# Changing a minibinder against a HicB family antitoxin

The target is a bacterial type II toxin-antitoxin system HicB family antitoxin.

Target sequence: MSSLHLTADLGFKNEKYHVGLSLVEFEEDNVTIIYSPALDLSGYGYTQSEAKQSFWEALHEFFRYTNNKKTLDKVLKELGWDIKGSKKKPKFNPPKDSDLVSINPLYNEIVNNKSYKVSREDVEFAY

Starting minibinder: MEKRTLSILVSDDDDDDDGLTVTIEESDDRKKITIVLDDGDGNEYRLIIFIFPKTIKITNFMKRLIRRTVKKYINESGSEEVDELLQ

Predicted complex (target, then binder):
Amino acid sequence: MSSLHLTADLGFKNEKYHVGLSLVEFEEDNVTIIYSPALDLSGYGYTQSEAKQSFWEALHEFFRYTNNKKTLDKVLKELGWDIKGSKKKPKFNPPKDSDLVSINPLYNEIVNNKSYKVSREDVEFAY
Amino acid sequence: MEKRTLSILVSDDDDDDDGLTVTIEESDDRKKITIVLDDGDGNEYRLIIFIFPKTIKITNFMKRLIRRTVKKYINESGSEEVDELLQ
């Protein structure tokens, strides 16, 4: 699987974490949309390549911003993530895909009412 | 750079008058839209971001995503103000 690596450089050492996330791709009014239900992040383009680039740039900025503000764990919990382990070595558990379909109305509408493609992506982030 | 600021009451508690500020900014090249949620004291804590390879009109899905994210922190009146802003 080919993935874009995203690393926040904050001038401090952070540990790297990996999570597997589902992305869905669909079209609306000739716009290609890539959406991560686990992160409520989206990318947009008139081609698949453009939408992928849009999504990965938004993903990079999301992690950069939330790490700079020290809010990543708070935001992930609000998105339904379960964070376990020690304060120094947390374990980030995204919501199960089946749970997201049930509780996320945007995701539910996509999988029930739209023509879509799904992929699994390994997302690396610093924490 | 186009910037609009919307102040929305977050708390139901009368002794807490901190409002949530929703700031929507479009970059000069119109390829980036950011929505920042902060507590009015400059303690920003949530970002909704859209980055495009070229200028793209706001889609209905984009509006729904913005509403979904912001509605977690605002009341019904604020939700209507966000809907108006996204027109």
């Amino acid at each position: 699987m080919s993935s874009l690596h995203l690393t926040a450089d904050l001038g401090f050492k952070n540990e790297k974490y990996h999570v597997g996330l589902s992305l869905v791709e669909f079209e609306e009014d000739n716009v290609t949309i890539i959406y991560s239900p686990a992160l409520d992040l989206s990318g947009y383009g008139y081609t698949q390549s453009e939408a992928k680039q849009s999504f990965w740039e938004a993903l990079h900025e999301f992690f950069r911003y939330t790490n700079n503000k020290k809010t990543l764990d708070k935001v992930l919990k609000e998105l339904g993530w379960d964070i376990k382990g020690s304060k120094k070595k947390p374990k980030f558990n995204p919501p199960k895909d089946s749970d997201l379909v049930s509780i996320n109305p945007l995701y539910n509408e996509i999988v029930n009412n739209k023509s879509y493609k799904v992929s699994r992506e390994d997302v690396e982030f610093a924490y | 750079m186009e910037k609009r600021t919307l102040s929305i009451l977050v708390s139901d508690d009368d002794d807490d008058d901190d409002g949530l500020t929703v700031t929507i900014e479009e970059s000069d090249d119109r390829k980036k839209i950011t929505i920042v949620l902060d507590d009015g004291d400059g303690n920003e804590y949530r970002l909704i971001i859209f980055i495009f390879p070229k200028t793209i009109k706001i889609t209905n899905f984009m509006k729904r995503l913005i509403r979904r994210t912001v509605k977690k922190y605002i009341n019904e009146s604020g939700s209507e103000e966000v809907d108006e802003l996204l027109q």

All structures and outcomes here are computed predictions, not measurements.

## Mutant 1: I49V

I49V is predicted to be unfavorable for binding. In the template, the best design so far, Ile49 sits on the binder's fourth strand and rests against Ala58 and Glu61 of a target helix. The mutant docks differently, with Val49 against the target's Tyr44. The shorter side chain may fill the original site too poorly to hold the pose.

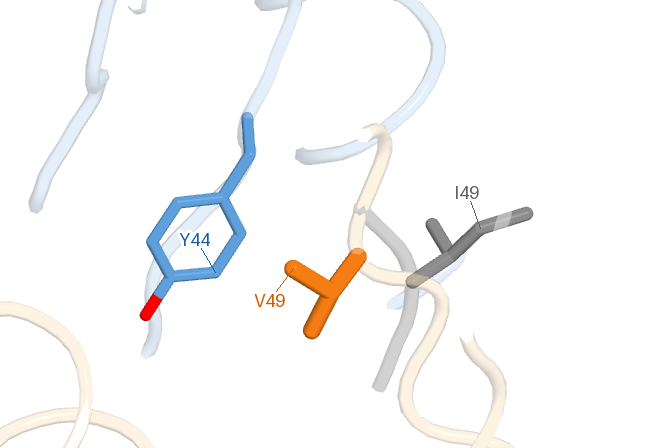
I49V near target Tyr44, with the old binder laid onto the new pose (old side chain gray, new one orange, target residues blue). Dashes in these pictures mark polar contacts in a single prediction; the text goes by what most predictions agree on, which may be fewer bonds.

## Mutant 2: L47V and T59R

One would expect the L47V/T59R mutant to bind more weakly than the template. Binder Leu47, on the fourth strand, had leaned on the target's Tyr65, and loop residue Thr59 on its Val31. The mutant cannot be placed reliably, so we cannot tell whether the smaller valine or the bulky, charged arginine is responsible.

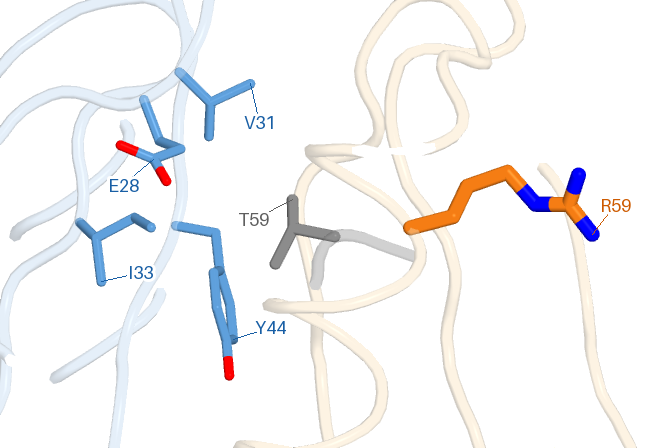
T59R with target Glu28, Val31, Ile33 and Tyr44.

## Mutant 3: R46L

With R46L, the modelled complex seems much more tightly bound. Arg46, on the binder's fourth strand, only grazed the target, whereas leucine settles against its Phe62 and Tyr65. A compact hydrophobic group probably suits these rings better than a long, charged one. Binder Lys32 also gains a salt bridge to target Glu61, and binder Glu44 a backbone hydrogen bond to target Thr71, though Leu47 leaves target Tyr65. This mutant becomes the template.

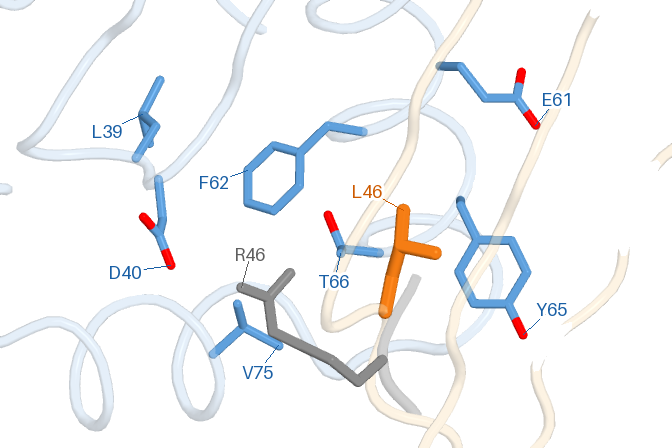
R46L among target residues including Phe62, Tyr65 and Val75.

## Mutant 4: M62Q

The prediction for M62Q is unfavorable. Met62, in the binder's helix, lies against the target's Tyr44. Glutamine keeps that contact, but its polar amide is probably a poorer partner for the ring. The surroundings shift too: binder Phe50 loses Tyr44 while binder Lys57 and Thr59 pick it up.

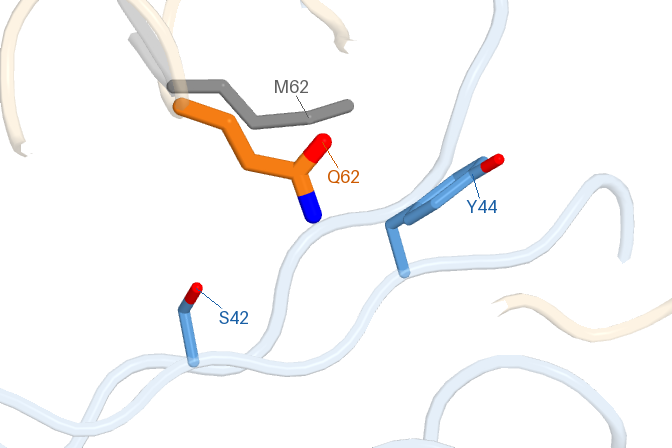
M62Q with target Ser42 and Tyr44.

## Mutant 5: L65H

The L65H mutant should bind more tightly than the template, by prediction. Leu65, in the binder's helix, touched the target's Leu106. Histidine keeps that contact and also packs against and hydrogen-bonds to target Asp40. A ring with polar nitrogens seems well suited to a spot between a hydrophobic residue and an acid. L65H joins R46L in the template.

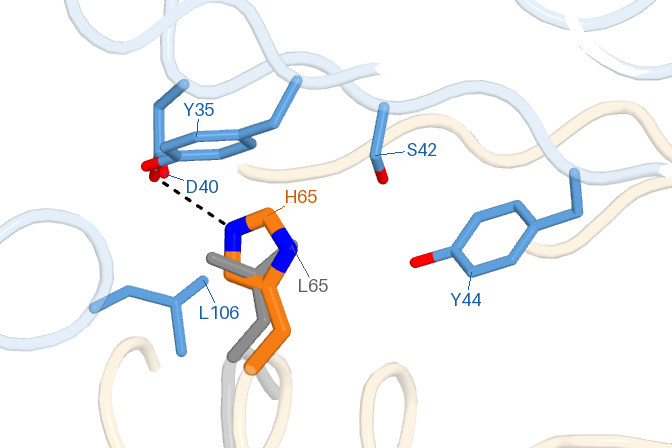
L65H with target Tyr35, Asp40, Ser42, Tyr44 and Leu106.

## Mutant 6: F50N

With F50N, the predicted complex seems far more loosely bound. Phe50, on the binder's fourth strand, rested against the target's Tyr44, and with asparagine no dependable pose emerges. A small amide presumably cannot replace the broad nonpolar surface of the ring.

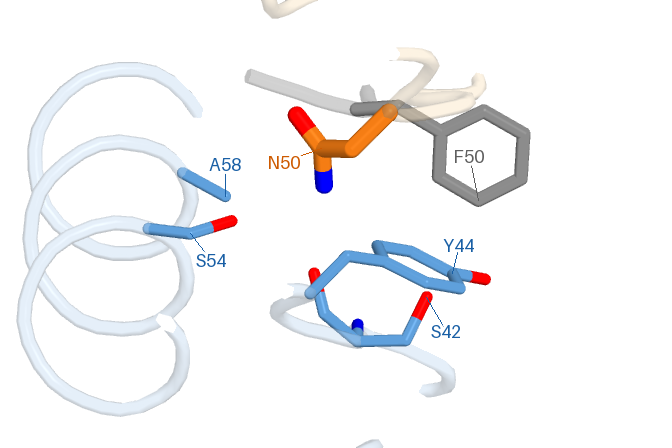
F50N laid onto the earlier design's pose, with target Ser42, Tyr44, Ser54 and Ala58.

## Mutant 7: R68G

R68G has essentially no predicted effect. Arg68, in the binder's helix, hydrogen-bonded to the backbone of target Pro105, touched Leu106 and formed a salt bridge with Glu109. Glycine makes no lasting contact, so those interactions appear to contribute little on balance. The template keeps arginine.

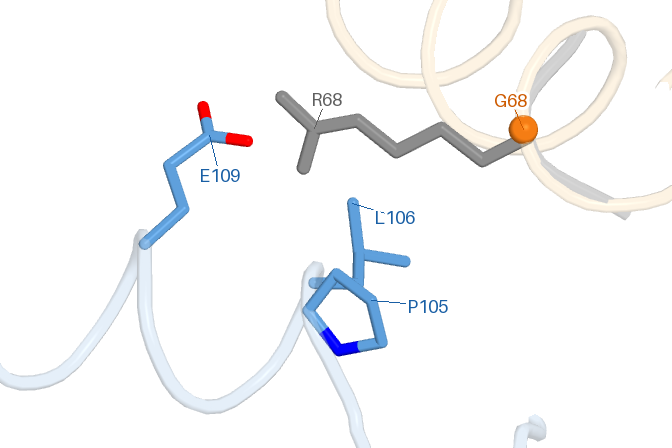
R68G with target Pro105, Leu106 and Glu109.

## Mutant 8: E44M

One would expect the E44M mutant to bind about as tightly as the template. Glu44, on the binder's fourth strand, makes a hydrogen bond to target Tyr65 and a salt bridge with Lys69. Methionine gives up both, but still lies against the two residues and keeps the backbone hydrogen bond to target Thr71. The charge seems dispensable, though the template retains it.

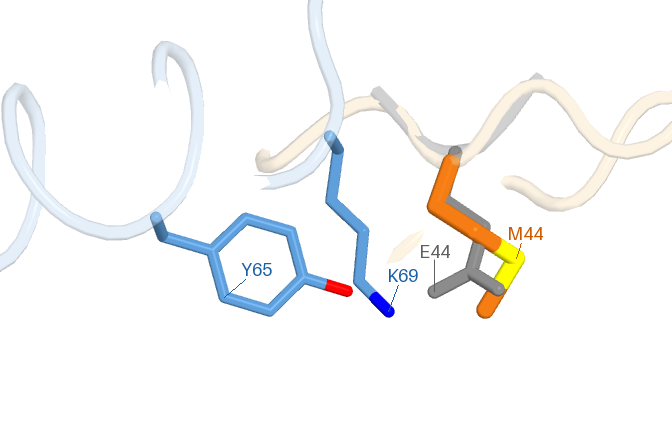
E44M with target Tyr65 and Lys69.

## Mutant 9: I49Q

With I49Q, the modelled complex seems much more loosely bound. Binder Ile49 by now contacts target Ala58, Glu61 and Phe62, and glutamine keeps only Glu61. Binder Glu44 also loses its backbone hydrogen bond to target Thr71. An amide is probably a poor fit beside the nonpolar alanine and phenylalanine.

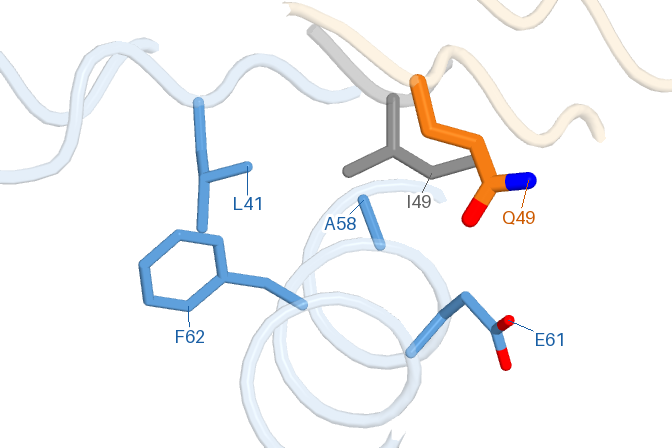
I49Q with target Leu41, Ala58, Glu61 and Phe62.

## Mutant 10: E44W

E44W is predicted to be neutral. Like the binder's glutamate, tryptophan lies against target Tyr65 and Lys69 and holds the backbone hydrogen bond to Thr71, but it lacks the side chain's polar bonds. With such different residues tolerated, the backbone and general packing may be what count here. The template is unchanged.

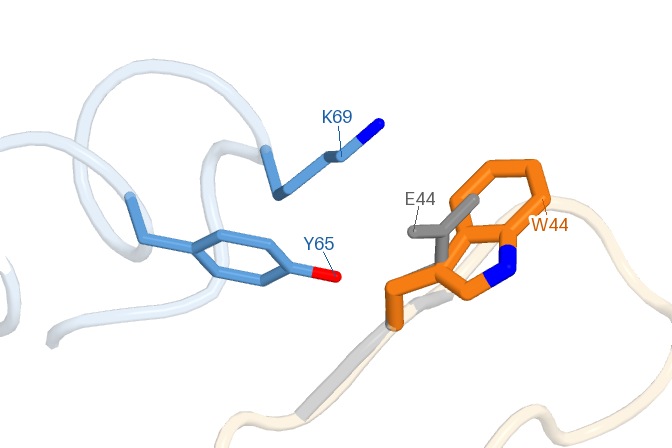
E44W with target Tyr65 and Lys69.

## Mutant 11: I49L and P53K

Weaker binding than the template's is expected of the I49L/P53K mutant. Binder Leu49 keeps isoleucine's partners, target Ala58, Glu61 and Phe62. Further along the strand, Lys53 keeps proline's contact with target Glu50, reaches Gln53 and adds a salt bridge to Glu57. These contacts do not explain the loss. Leucine's different branching or the removal of a rigid proline could be responsible.

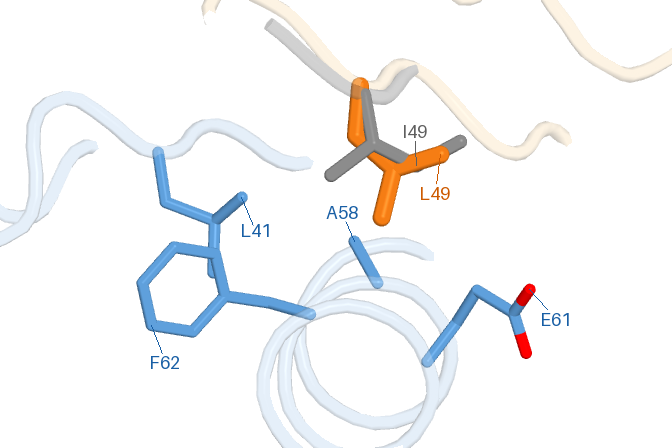
I49L with target Leu41, Ala58, Glu61 and Phe62.

## Mutant 12: L47K and Y73I

With L47K and Y73I, the predicted complex seems far more loosely bound. Binder Leu47 only brushed target Asp40, and Tyr73, in the binder's helix, only brushed target Glu78. Neither replacement holds a contact. The damage may be indirect, perhaps through the binder's own packing: its Glu44 lets go of target Lys69 and Thr71, and its Ile49 of target Phe62.

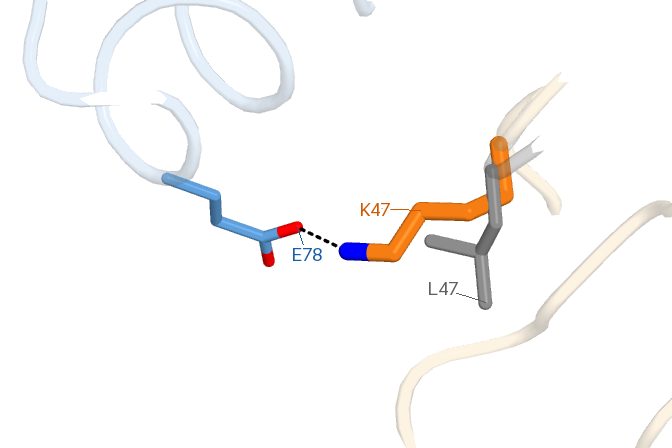
L47K with target Glu78.

## Mutant 13: F50L and F61I

Together, F50L and F61I are predicted to be strongly unfavorable. Binder Leu50 still meets target Tyr44. Phe61, in the binder's helix, filled a hydrophobic pocket of target Phe26, Ile33, Tyr44, Leu106 and Ile110. Isoleucine loses Ile33, Tyr44 and Ile110, while gaining packing and a backbone hydrogen bond with target Glu28. An underfilled pocket is a plausible cause, but either change could contribute.

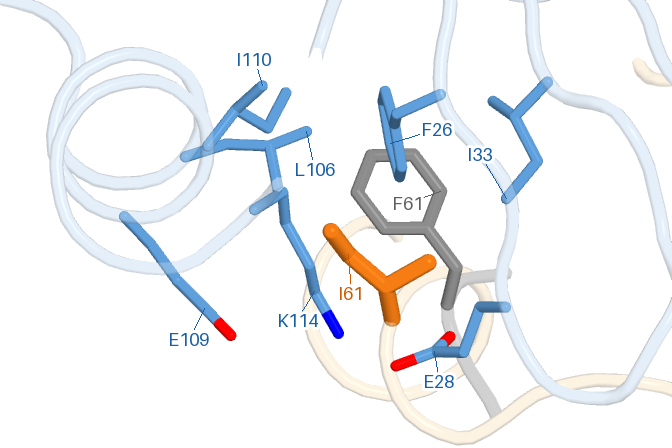
F61I among target residues including Phe26, Glu28, Ile33, Leu106 and Ile110.

## Mutant 14: F61L

One would expect the F61L mutant to bind more weakly than the template. Binder Leu61 keeps target Phe26, Ile33 and Leu106 and gains a backbone hydrogen bond to Glu28, but misses Tyr44 and Ile110. This single change suggests that being hydrophobic is not enough, and that the pocket prefers phenylalanine's size and flat shape.

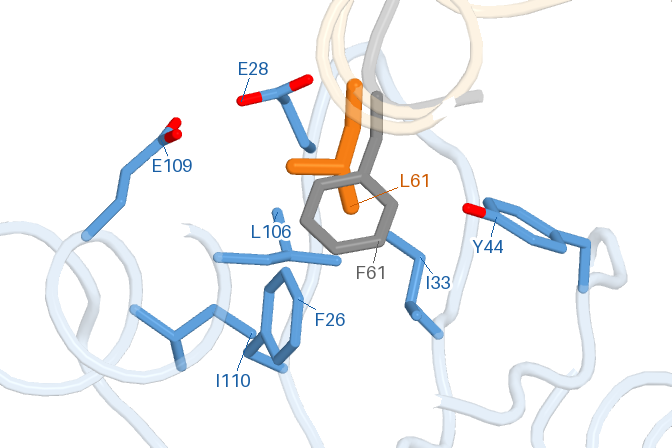
F61L among target residues including Phe26, Ile33, Tyr44, Leu106 and Ile110.

## Mutant 15: F61D

With F61D, the modelled complex seems more loosely bound. Binder Asp61 touches target Ile33 and hydrogen-bonds to Tyr44, but abandons Phe26, Leu106 and Ile110. It makes a backbone hydrogen bond to target Glu28 while also bringing a like charge close to it. Binder Arg64 and Arg68 lose their salt bridges to target Glu109. Again, the new bonds apparently cannot make up for the missing ring.

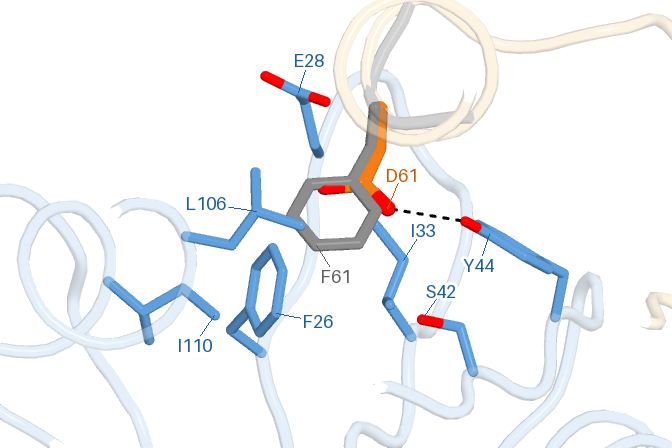
F61D among target residues including Phe26, Glu28, Ile33, Tyr44 and Ile110.

## Mutant 16: F50L and P53S

The prediction for F50L with P53S is unfavorable. Binder Leu50 preserves the contact with target Tyr44, while Ser53 scarcely reaches target Glu50, against which proline had rested. Less surface at position 50 or a more flexible backbone at 53 could each explain the result, and this pair cannot separate them.

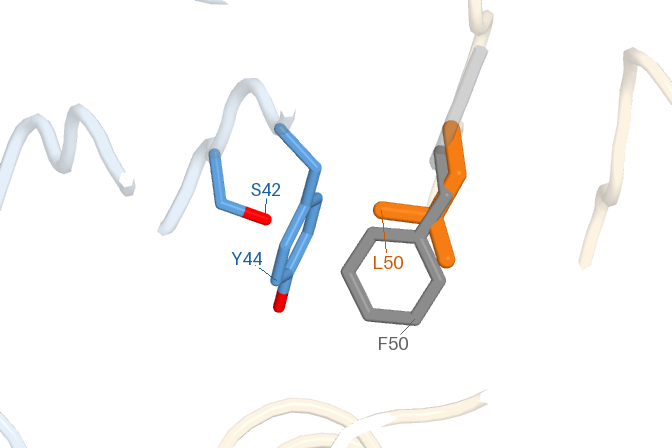
F50L with target Ser42 and Tyr44.

## Mutant 17: I56M and N60S

Tighter binding than the template's is expected of the I56M/N60S mutant. In the binder's loop, Met56 keeps isoleucine's contacts with target Tyr44, Gly45 and Tyr46 and extends to Val31. In the helix, Ser60 gives up asparagine's hydrogen bond to target Asp29. Binder Arg30 also gains a salt bridge to target Glu57, and binder Val36 meets target Tyr65. Methionine's flexible reach may help, but credit belongs to the pair, and both changes enter the template.

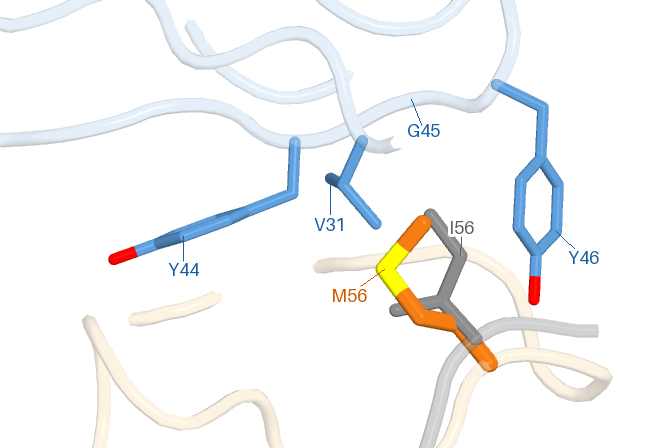
I56M with target Val31, Tyr44, Gly45 and Tyr46.

## Mutant 18: T21R

With T21R, the predicted complex seems about as tightly bound. Thr21, on the binder's second strand, has no persistent contact with the target, and arginine merely skims its Tyr65. The position is probably too peripheral to matter, and the template keeps threonine.

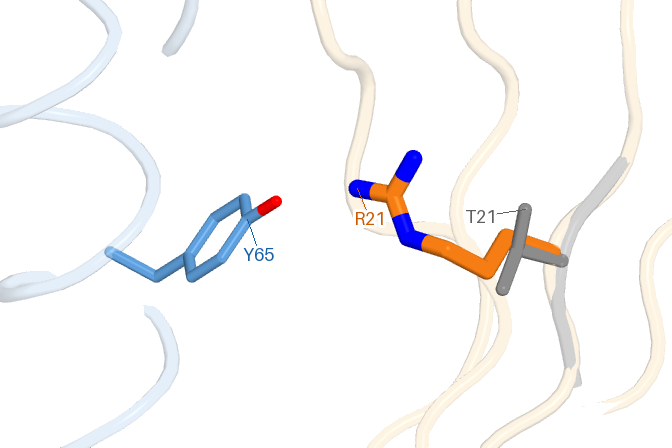
T21R with target Tyr65.

## Mutant 19: I24L and T69V

I24L with T69V is predicted to be unfavorable. Position 24, on the binder's second strand, stays clear of the target either way, and helix position 69 only grazes target Asp40 before and after. These contacts offer no direct explanation. A small internal shift is possible, since binder Arg30 loses its salt bridge to target Glu57 and binder Thr59 leaves target Val31.

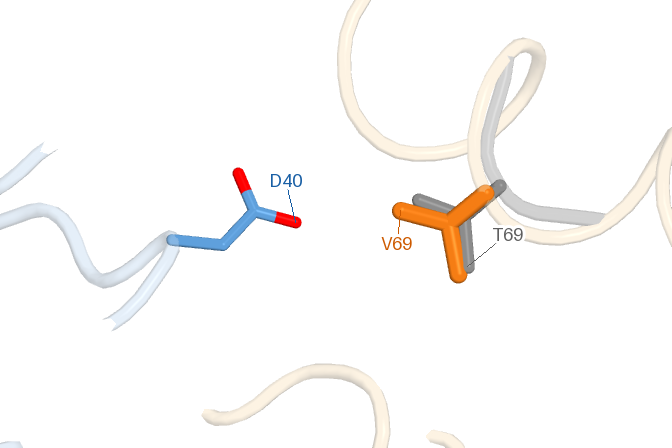
T69V with target Asp40.

## What the target wants from a binder

The best design is mutant 17, which carries R46L, I56M, N60S and L65H and is predicted to bind far better than the starting design, with a confidently modelled interface.

Final minibinder: MEKRTLSILVSDDDDDDDGLTVTIEESDDRKKITIVLDDGDGNEYLLIIFIFPKTMKITSFMKRHIRRTVKKYINESGSEEVDELLQ

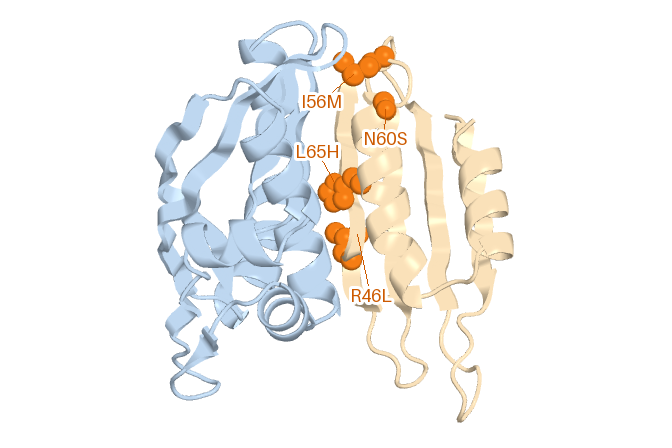
The whole final complex, with the target pale blue, the binder pale orange and side chains that differ from the start as orange spheres.

The predictions favor well-fitted hydrophobic side chains on the binder's fourth strand: leucine at 46 against target Phe62 and Tyr65, isoleucine at 49 against target Ala58 and Glu61, and phenylalanine at 50 against target Tyr44. In the binder's helix, they favor phenylalanine at 61 for the pocket around target Phe26, Ile33 and Ile110, methionine at 62 beside target Tyr44, and histidine at 65, where it can both pack and hydrogen-bond to target Asp40. Methionine at 56 with serine at 60 is favored as a pair.

Binder positions 21, 44 and 68 tolerate the changes tried, even where a salt bridge is lost. The predictions argue against polar side chains at 49, 50, 61 and 62, and against smaller hydrophobic ones at 49 and 61. They also suggest caution with Pro53 and Leu47, although those were changed only in pairs.